# Designing a minibinder for an ArsR/SmtB family transcription factor

Our target was an ArsR/SmtB family transcription factor from *Xanthovirga aplysinae*.

Target sequence: MDRLEFQAEFCKCLSDQTRIRMFELLLKNKRMQVSAFQEELQIPQSKTSRHLIYMKNIRVMKAEQDGNAVFYFLNPEYLQLAKDIFRAFKKFEQKQLAK

Starting binder: GSEEILSLLANIFKAYMGDDSKVVTAFARRFFAVMKKASNIEDLIEEAAKLYKGLSPEQKKAFKKAFHAIIALYILLKKDDDDDDDDDDD

Predicted complex (target, then binder):
Amino acid sequence: MDRLEFQAEFCKCLSDQTRIRMFELLLKNKRMQVSAFQEELQIPQSKTSRHLIYMKNIRVMKAEQDGNAVFYFLNPEYLQLAKDIFRAFKKFEQKQLAK
Amino acid sequence: GSEEILSLLANIFKAYMGDDSKVVTAFARRFFAVMKKASNIEDLIEEAAKLYKGLSPEQKKAFKKAFHAIIALYILLKKDDDDDDDDDDD
Repeated sequence: MDRLEFQAEFCKCLSDQTRIRMFELLLKNKRMQVSAFQEELQIPQSKTSRHLIYMKNIRVMKAEQDGNAVFYFLNPEYLQLAKDIFRAFKKFEQKQLAK
Repeated sequence: GSEEILSLLANIFKAYMGDDSKVVTAFARRFFAVMKKASNIEDLIEEAAKLYKGLSPEQKKAFKKAFHAIIALYILLKKDDDDDDDDDDD
């Protein structure tokens, strides 16, 4: 996958409101089970799992097994990028309030 | 180049604005110009905020939904510029 194709795939990942909220949750909680995403986002397990599997397949997220539970976390390679994106968005929102 | 970046921007906005239209294309071009003028992420935020205030309510909803992806694109493109490795032969 060339650089532009990767950039397109990453941007496509962030072009869905549910996935954006999943990023935000993982920035706060480090790692989460599927059930935790379901509770926080109030969405069905099937929809939750579909997003998480997609994000894992494009390597934006990783999964680890801890006992009988599977936890998802942001790929460390993209953790700082995710922090920068969400910090910049927060600054944008604050400028709207400062009207 | 430029054509590929405009296509990515159009795809980002299309995800939130519905079908392909002159509106989606015009939006992509306006933001491409913003991205080209911005020297850094703070410039991008400032120029985006100015553009945002002039948008219709419907356009504002679409823009807010798209802006994480736009920020990501900007950062990744600036990372490419900083990672120019044309002289990687030592």

Every structure and binding effect here is a computed prediction, not a measurement.

## Binder helices 4 and 1

We began with Ala72Leu in binder helix 4, where alanine sat against the target's Phe10 and Ile85. In silico, affinity declined relative to the starting design. Leucine also reached target Cys11, Leu14 and Leu81, but the binder's Ala69, Ile71 and Ile75 each lost a contact. Its bulk probably disturbed an already snug fit.

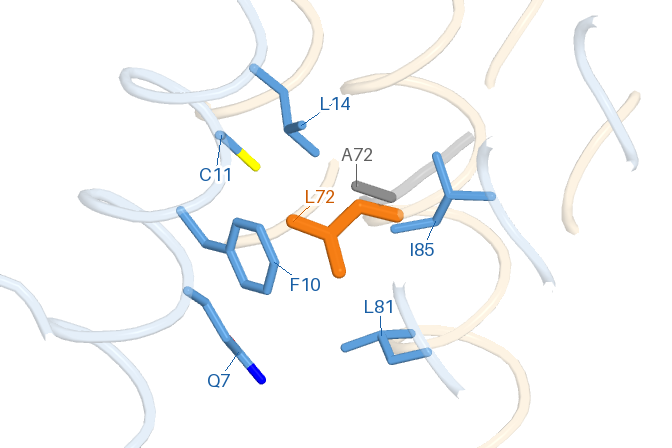
Ala72Leu near target Phe10, Cys11, Leu14, Leu81 and Ile85, with the old side chain gray, the new one orange and target residues blue. These views use one predicted model apiece and draw its polar contacts as dashes; the text counts only contacts that most of the models share.

Next came Ala15Val in helix 1, where alanine just grazed the target's Ser15. Affinity was estimated to be higher, and this variant became the working design. Valine only grazed Ser15 too, so the contacts did not explain the gain.

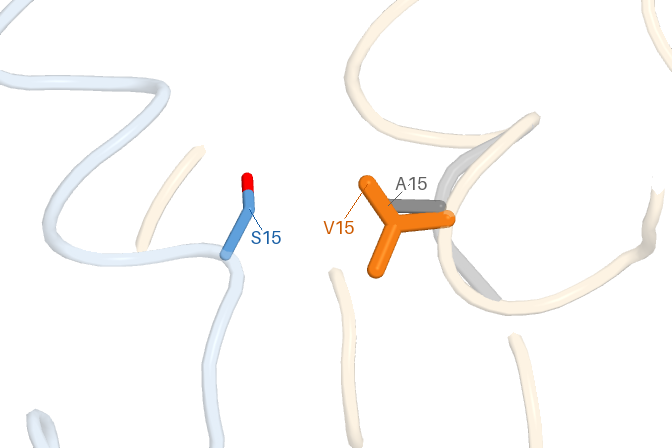
Ala15Val beside target Ser15.

## The nonpolar face and its borders

Tyr52Asn/Leu73Pro changed a helix 3 tyrosine lying against target Phe92 and Gln96, and a helix 4 leucine touching target Cys11. The pair probably left the binder holding on far less tightly. No reliable bound arrangement emerged. Proline disrupts helices and asparagine cannot cover what an aromatic ring does, so either could have been responsible.

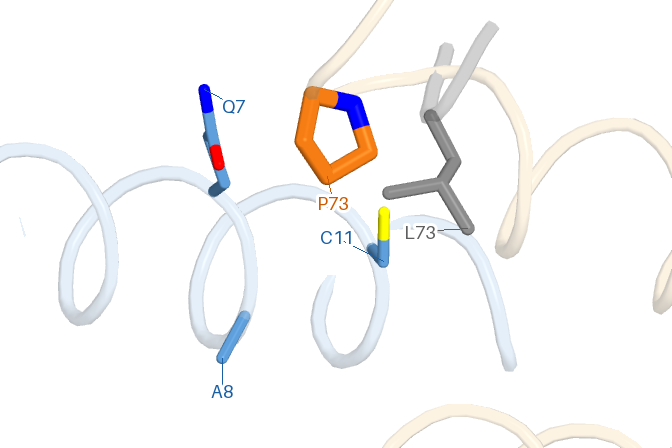
Leu73Pro, laid onto the earlier design's pose, near target Gln7, Ala8 and Cys11.

Ile41Glu replaced a helix 3 isoleucine resting on the target's Ala88. In the model, it appeared to compromise binding. Glutamate still touched Ala88 but formed no salt bridge, so it likely paid the cost of bringing a charge against a nonpolar surface without compensation.

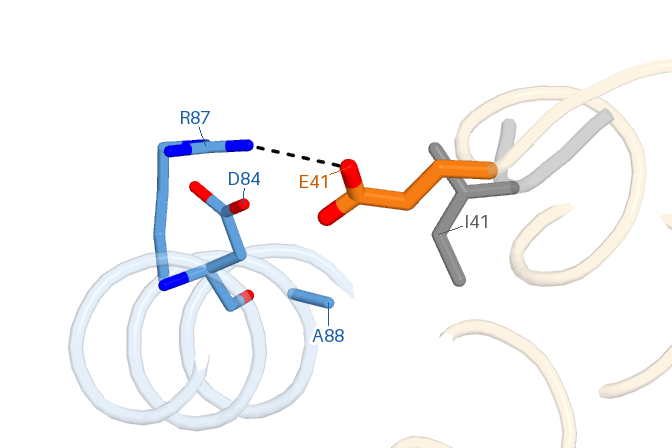
Ile41Glu near target Asp84, Arg87 and Ala88.

Phe67Tyr added a hydroxyl to a helix 4 ring nestled against target Phe89 and Phe92. Here the predicted call was that binding fell sharply. Tyrosine kept Phe92, reached Leu97 and hydrogen-bonded to Glu93 on the target, but left Phe89. The binder's Ile12, Tyr16 and Tyr52 also lost interactions. Accommodating the hydroxyl may have shifted the ring and the wider interface, at a cost the new hydrogen bond could not repay.

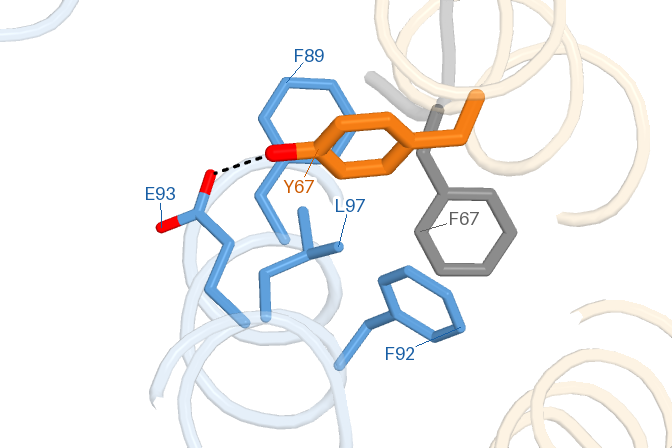
Phe67Tyr among target Phe89, Phe92, Glu93 and Leu97.

Ala48Glu changed a helix 3 alanine that touched the target's Phe92. So here was the forecast: much worse binding. The model could not place this variant with confidence. Presumably, a larger, charged side chain did not fit so close to the aromatic ring.

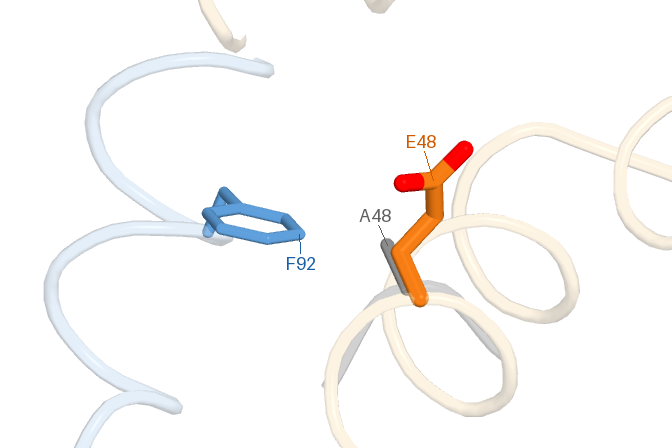
Ala48Glu beside target Phe92.

Ile12Arg/Tyr16Phe took us to helix 1. Isoleucine had touched target Cys11, while tyrosine hydrogen-bonded to target Gln17 and the backbone of Ser15 and Asp16. Computed affinity declined steeply relative to the working design. Arginine merely brushed the target's Lys12, and phenylalanine, lacking the hydroxyl, kept only a contact with Ser15. Lost packing and lost hydrogen bonds were both plausible causes.

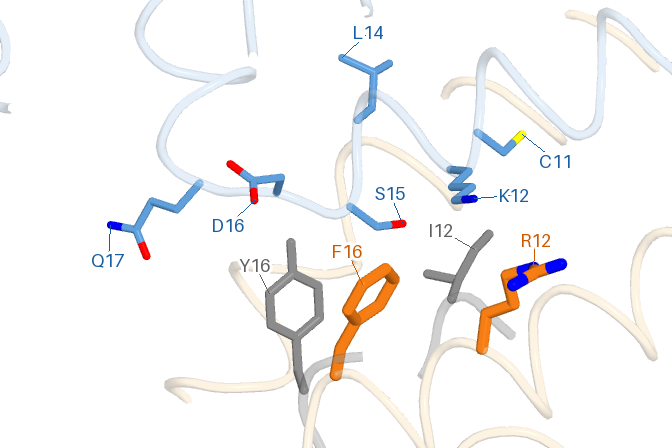
Ile12Arg/Tyr16Phe near target Cys11, Lys12, Ser15, Asp16 and Gln17.

Ala48Val/Asp80Trp altered the alanine beside target Phe92, along with a helix 4 aspartate that formed a salt bridge with target Arg3 and a hydrogen bond with Gln7. Affinity was estimated to be far lower, and no dependable complex was found. Valine may have crowded position 48, as glutamate might have, but tryptophan also removed a charge pair, so the blame could not be assigned.

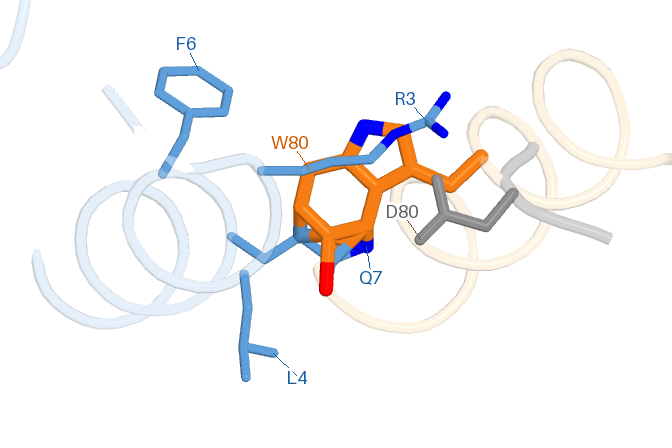
Asp80Trp near target Arg3, Leu4, Phe6 and Gln7.

## Around the target's N-terminal helix

Leu77His changed a helix 4 leucine that only skimmed the target's Gln7. It probably left the binder holding on more tightly, and it was carried forward. Histidine made no lasting contact with the target, although neighboring binder Leu76 gained one with target Phe10. Any benefit was likely indirect.

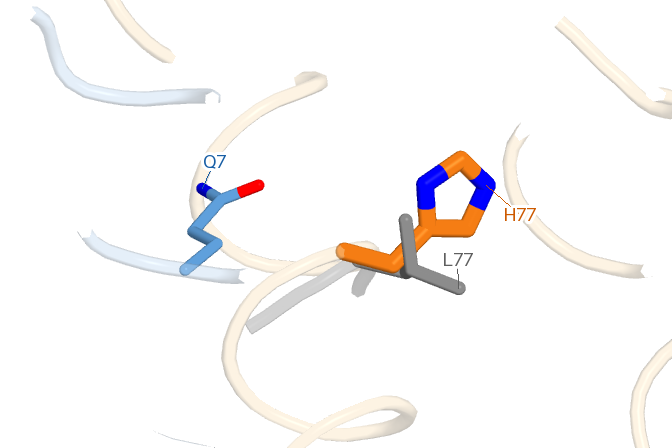
Leu77His near target Gln7.

Glu4Arg/Asp87Val changed one residue in helix 1 and another in the binder's acidic tail, neither of which consistently touched the target in the working design. The pair appeared to boost modelled binding, and both mutations were kept. Arginine lay against target Leu4 and hydrogen-bonded to its backbone, while valine stayed clear. Arginine's reach offered one explanation, but both mutations also made the binder less negative, and neither was tested alone.

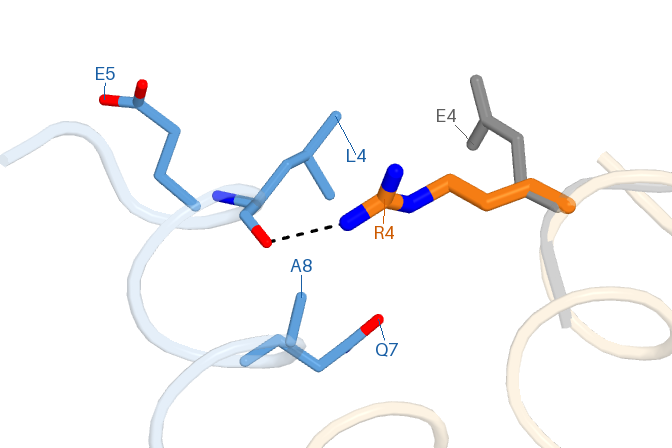
Glu4Arg near target Leu4, Glu5, Gln7 and Ala8.

Ala72Leu then returned on this updated background, where alanine still met target Phe10 and Ile85. The predicted call was that binding went down. Leucine again added target Cys11, Leu14 and Leu81, and this time the binder's Phe67, Leu73 and Leu76 lost contacts, although Ile71 gained some. Both attempts suggested that a side chain can touch more of the target and still fit less well.

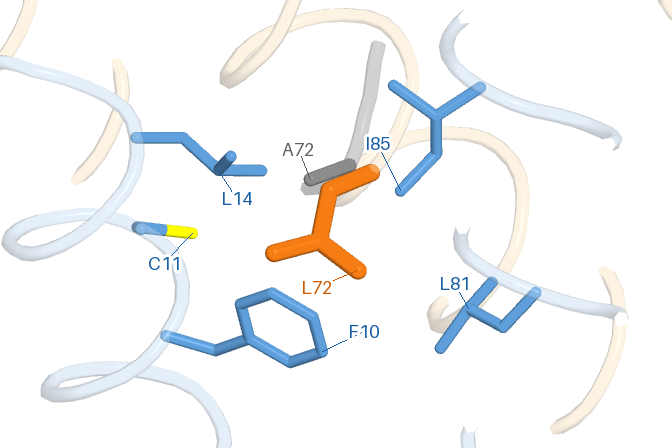
Ala72Leu among target Phe10, Cys11, Leu14, Leu81 and Ile85.

## Along the target's C-terminal helix

Phe67Met replaced the ring that by now contacted target Ala88, Phe89 and Phe92. The forecast was that this variant bound about as well as the working design. Methionine kept both phenylalanines, and binder Ile71 picked up Ala88 and Phe89. Unlike tyrosine, a flexible nonpolar chain could apparently fill the space without upsetting the fit.

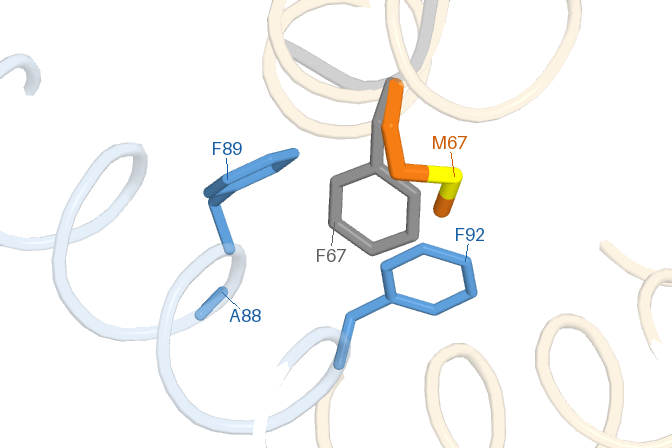
Phe67Met against target Ala88, Phe89 and Phe92.

Glu46Asp shortened a helix 3 side chain that formed a salt bridge with the target's Lys95. In silico, affinity was on par with the working design. Aspartate kept the bridge, suggesting that the flexible lysine could accommodate either length.

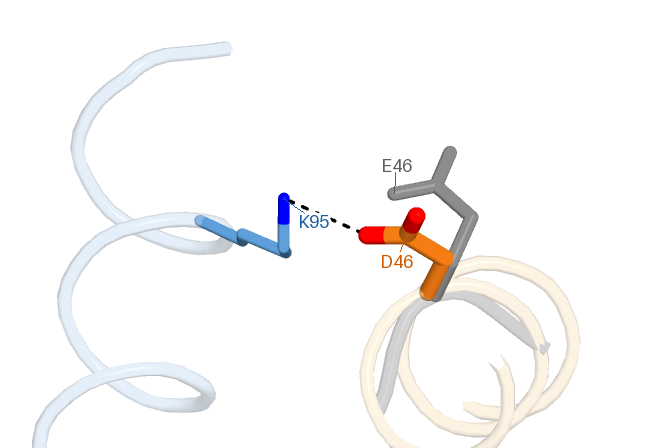
Glu46Asp beside target Lys95.

Ala49Ser added a hydroxyl to a helix 3 residue that leaned on target Lys95. Affinity was estimated to be close to that of the working design. Serine gave up that contact and hydrogen-bonded to target Gln96. Such a bond may simply replace one with water, bringing little net benefit.

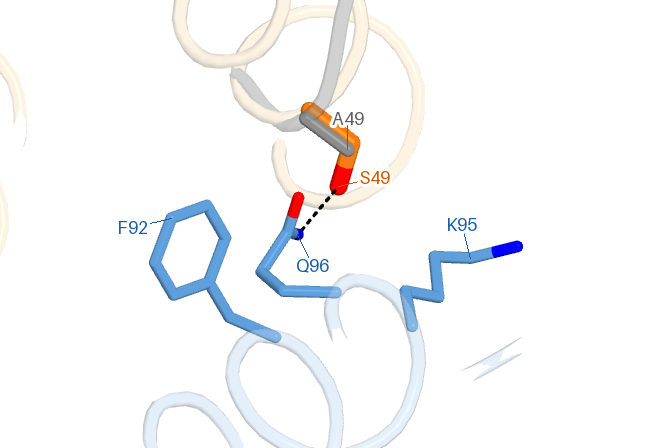
Ala49Ser near target Phe92, Lys95 and Gln96.

Ala49Ser/Lys64Phe repeated that mutation beside target Lys95 and replaced a helix 4 lysine that paired with target Glu93. This probably left the binder holding on just as tightly. Serine again bonded to Gln96, while phenylalanine settled against target Phe89, Phe92 and Glu93. Since serine alone had looked neutral, the new packing seemed to be an even trade for the salt bridge.

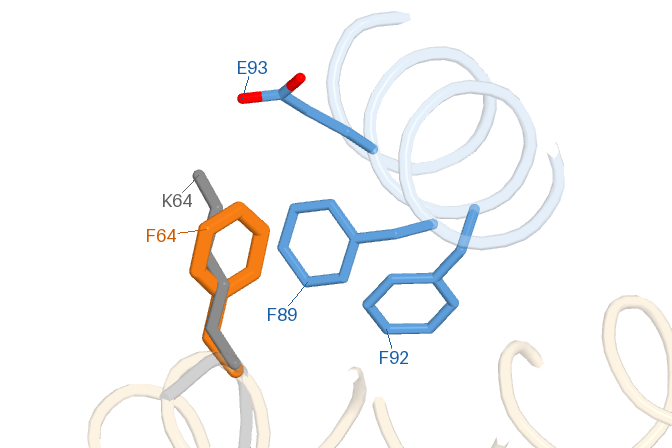
Lys64Phe near target Phe89, Phe92 and Glu93.

Glu42Gln/Tyr52Phe changed two helix 3 residues: a glutamate forming a salt bridge with target Lys91, and the tyrosine against target Phe92 and Gln96. In the model, the pair appeared to be neutral. Glutamine scarcely reached Lys91, binder Lys64 lost its bridge to target Glu93, and phenylalanine kept the tyrosine's contacts. Those bridges and the hydroxyl seemed dispensable here, though gains by binder Ala69 and Ile71 may have masked a cost.

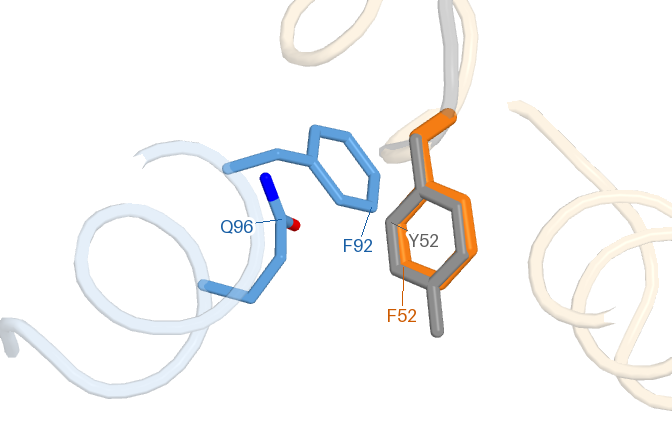
Tyr52Phe against target Phe92 and Gln96.

Lys64Ala/Phe67Val shrank both the lysine paired with target Glu93 and the ring against target Ala88, Phe89 and Phe92. The predicted call was that binding dropped heavily. Alanine only brushed target Gln17, valine kept the phenylalanines but lost Ala88, and binder Tyr16 lost its hydrogen bond to Gln17. Earlier variants had tolerated losing the salt bridge, so underfilling this aromatic patch was a plausible cause, though neither mutation was isolated.

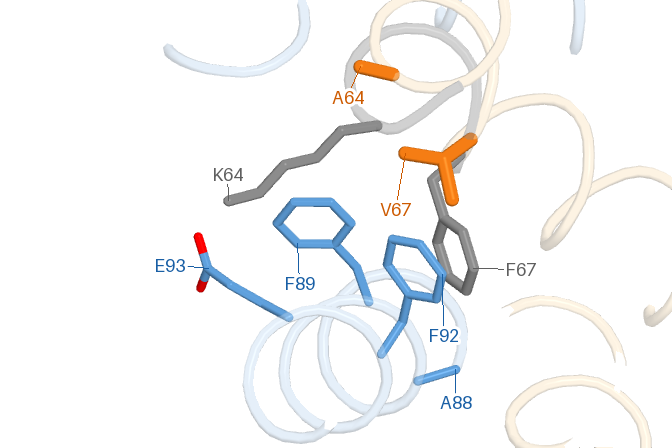
Lys64Ala/Phe67Val near target Ala88, Phe89, Phe92 and Glu93.

## The patch around target Phe10

Leu76Phe enlarged a helix 4 residue touching target Gln7, Phe10 and Leu81. So here was the forecast: about the same binding. The ring kept those partners and added target Cys11, while binder Arg4 lost its backbone hydrogen bond and Leu73 lost target Gln7. There seemed to be room for the ring, with gains and losses roughly cancelling.

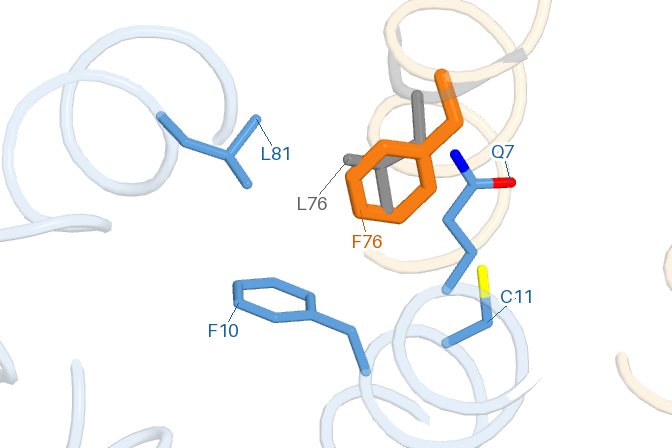
Leu76Phe among target Gln7, Phe10, Cys11 and Leu81.

## What this target wants from a binder

The best design overall carried Glu4Arg/Ala15Val/Leu77His/Asp87Val. It was predicted to bind far better than the starting design, with a confidently modelled interface.

Final binder: GSERILSLLANIFKVYMGDDSKVVTAFARRFFAVMKKASNIEDLIEEAAKLYKGLSPEQKKAFKKAFHAIIALYILHKKDDDDDDDVDDD

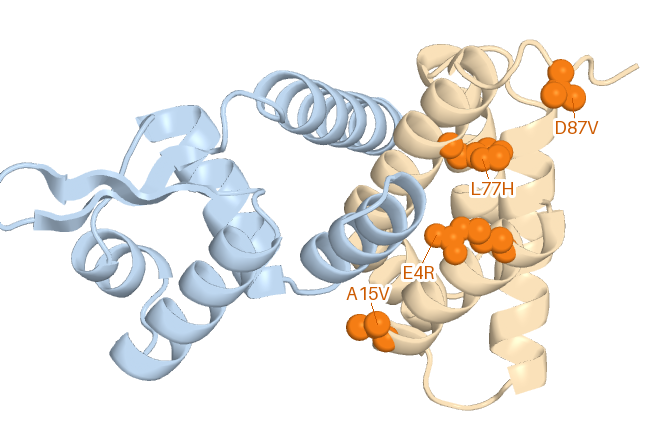
The whole final complex, with the target pale blue, the binder pale orange and side chains that differ from the start as orange spheres.

The predictions favored preserving a largely nonpolar core. Binder helix 4 covered the target's Phe10, Cys11, Leu14, Leu81, Ile85 and Phe89, with His68, Ile71, Leu73 and Ile75 among its main contacts. On the binder, position 72 preferred alanine to leucine, position 76 accepted leucine or phenylalanine, and position 67 suited phenylalanine or methionine. In helix 3, the predictions favored nonpolar Ile41 against target Ala88 and small Ala48 beside target Phe92, and allowed either tyrosine or phenylalanine at 52.

Around that core, they supported keeping binder Ile12 against target Cys11, Tyr16 bonded to target residues 15 to 17, and Asp80 paired with target Arg3, although these were only changed in pairs. Binder positions 42, 46, 49 and 64 looked more forgiving. The predicted gains all came at the margins or away from the interface: Val15, His77, and Arg4 together with Val87.

The predictions argued against glutamate at binder positions 41 and 48, tyrosine at 67 and, less certainly, shrinking 64 and 67 together or putting proline in helix 4. Above all, they favored side chains that fit without displacing their neighbors over those that simply made more contacts.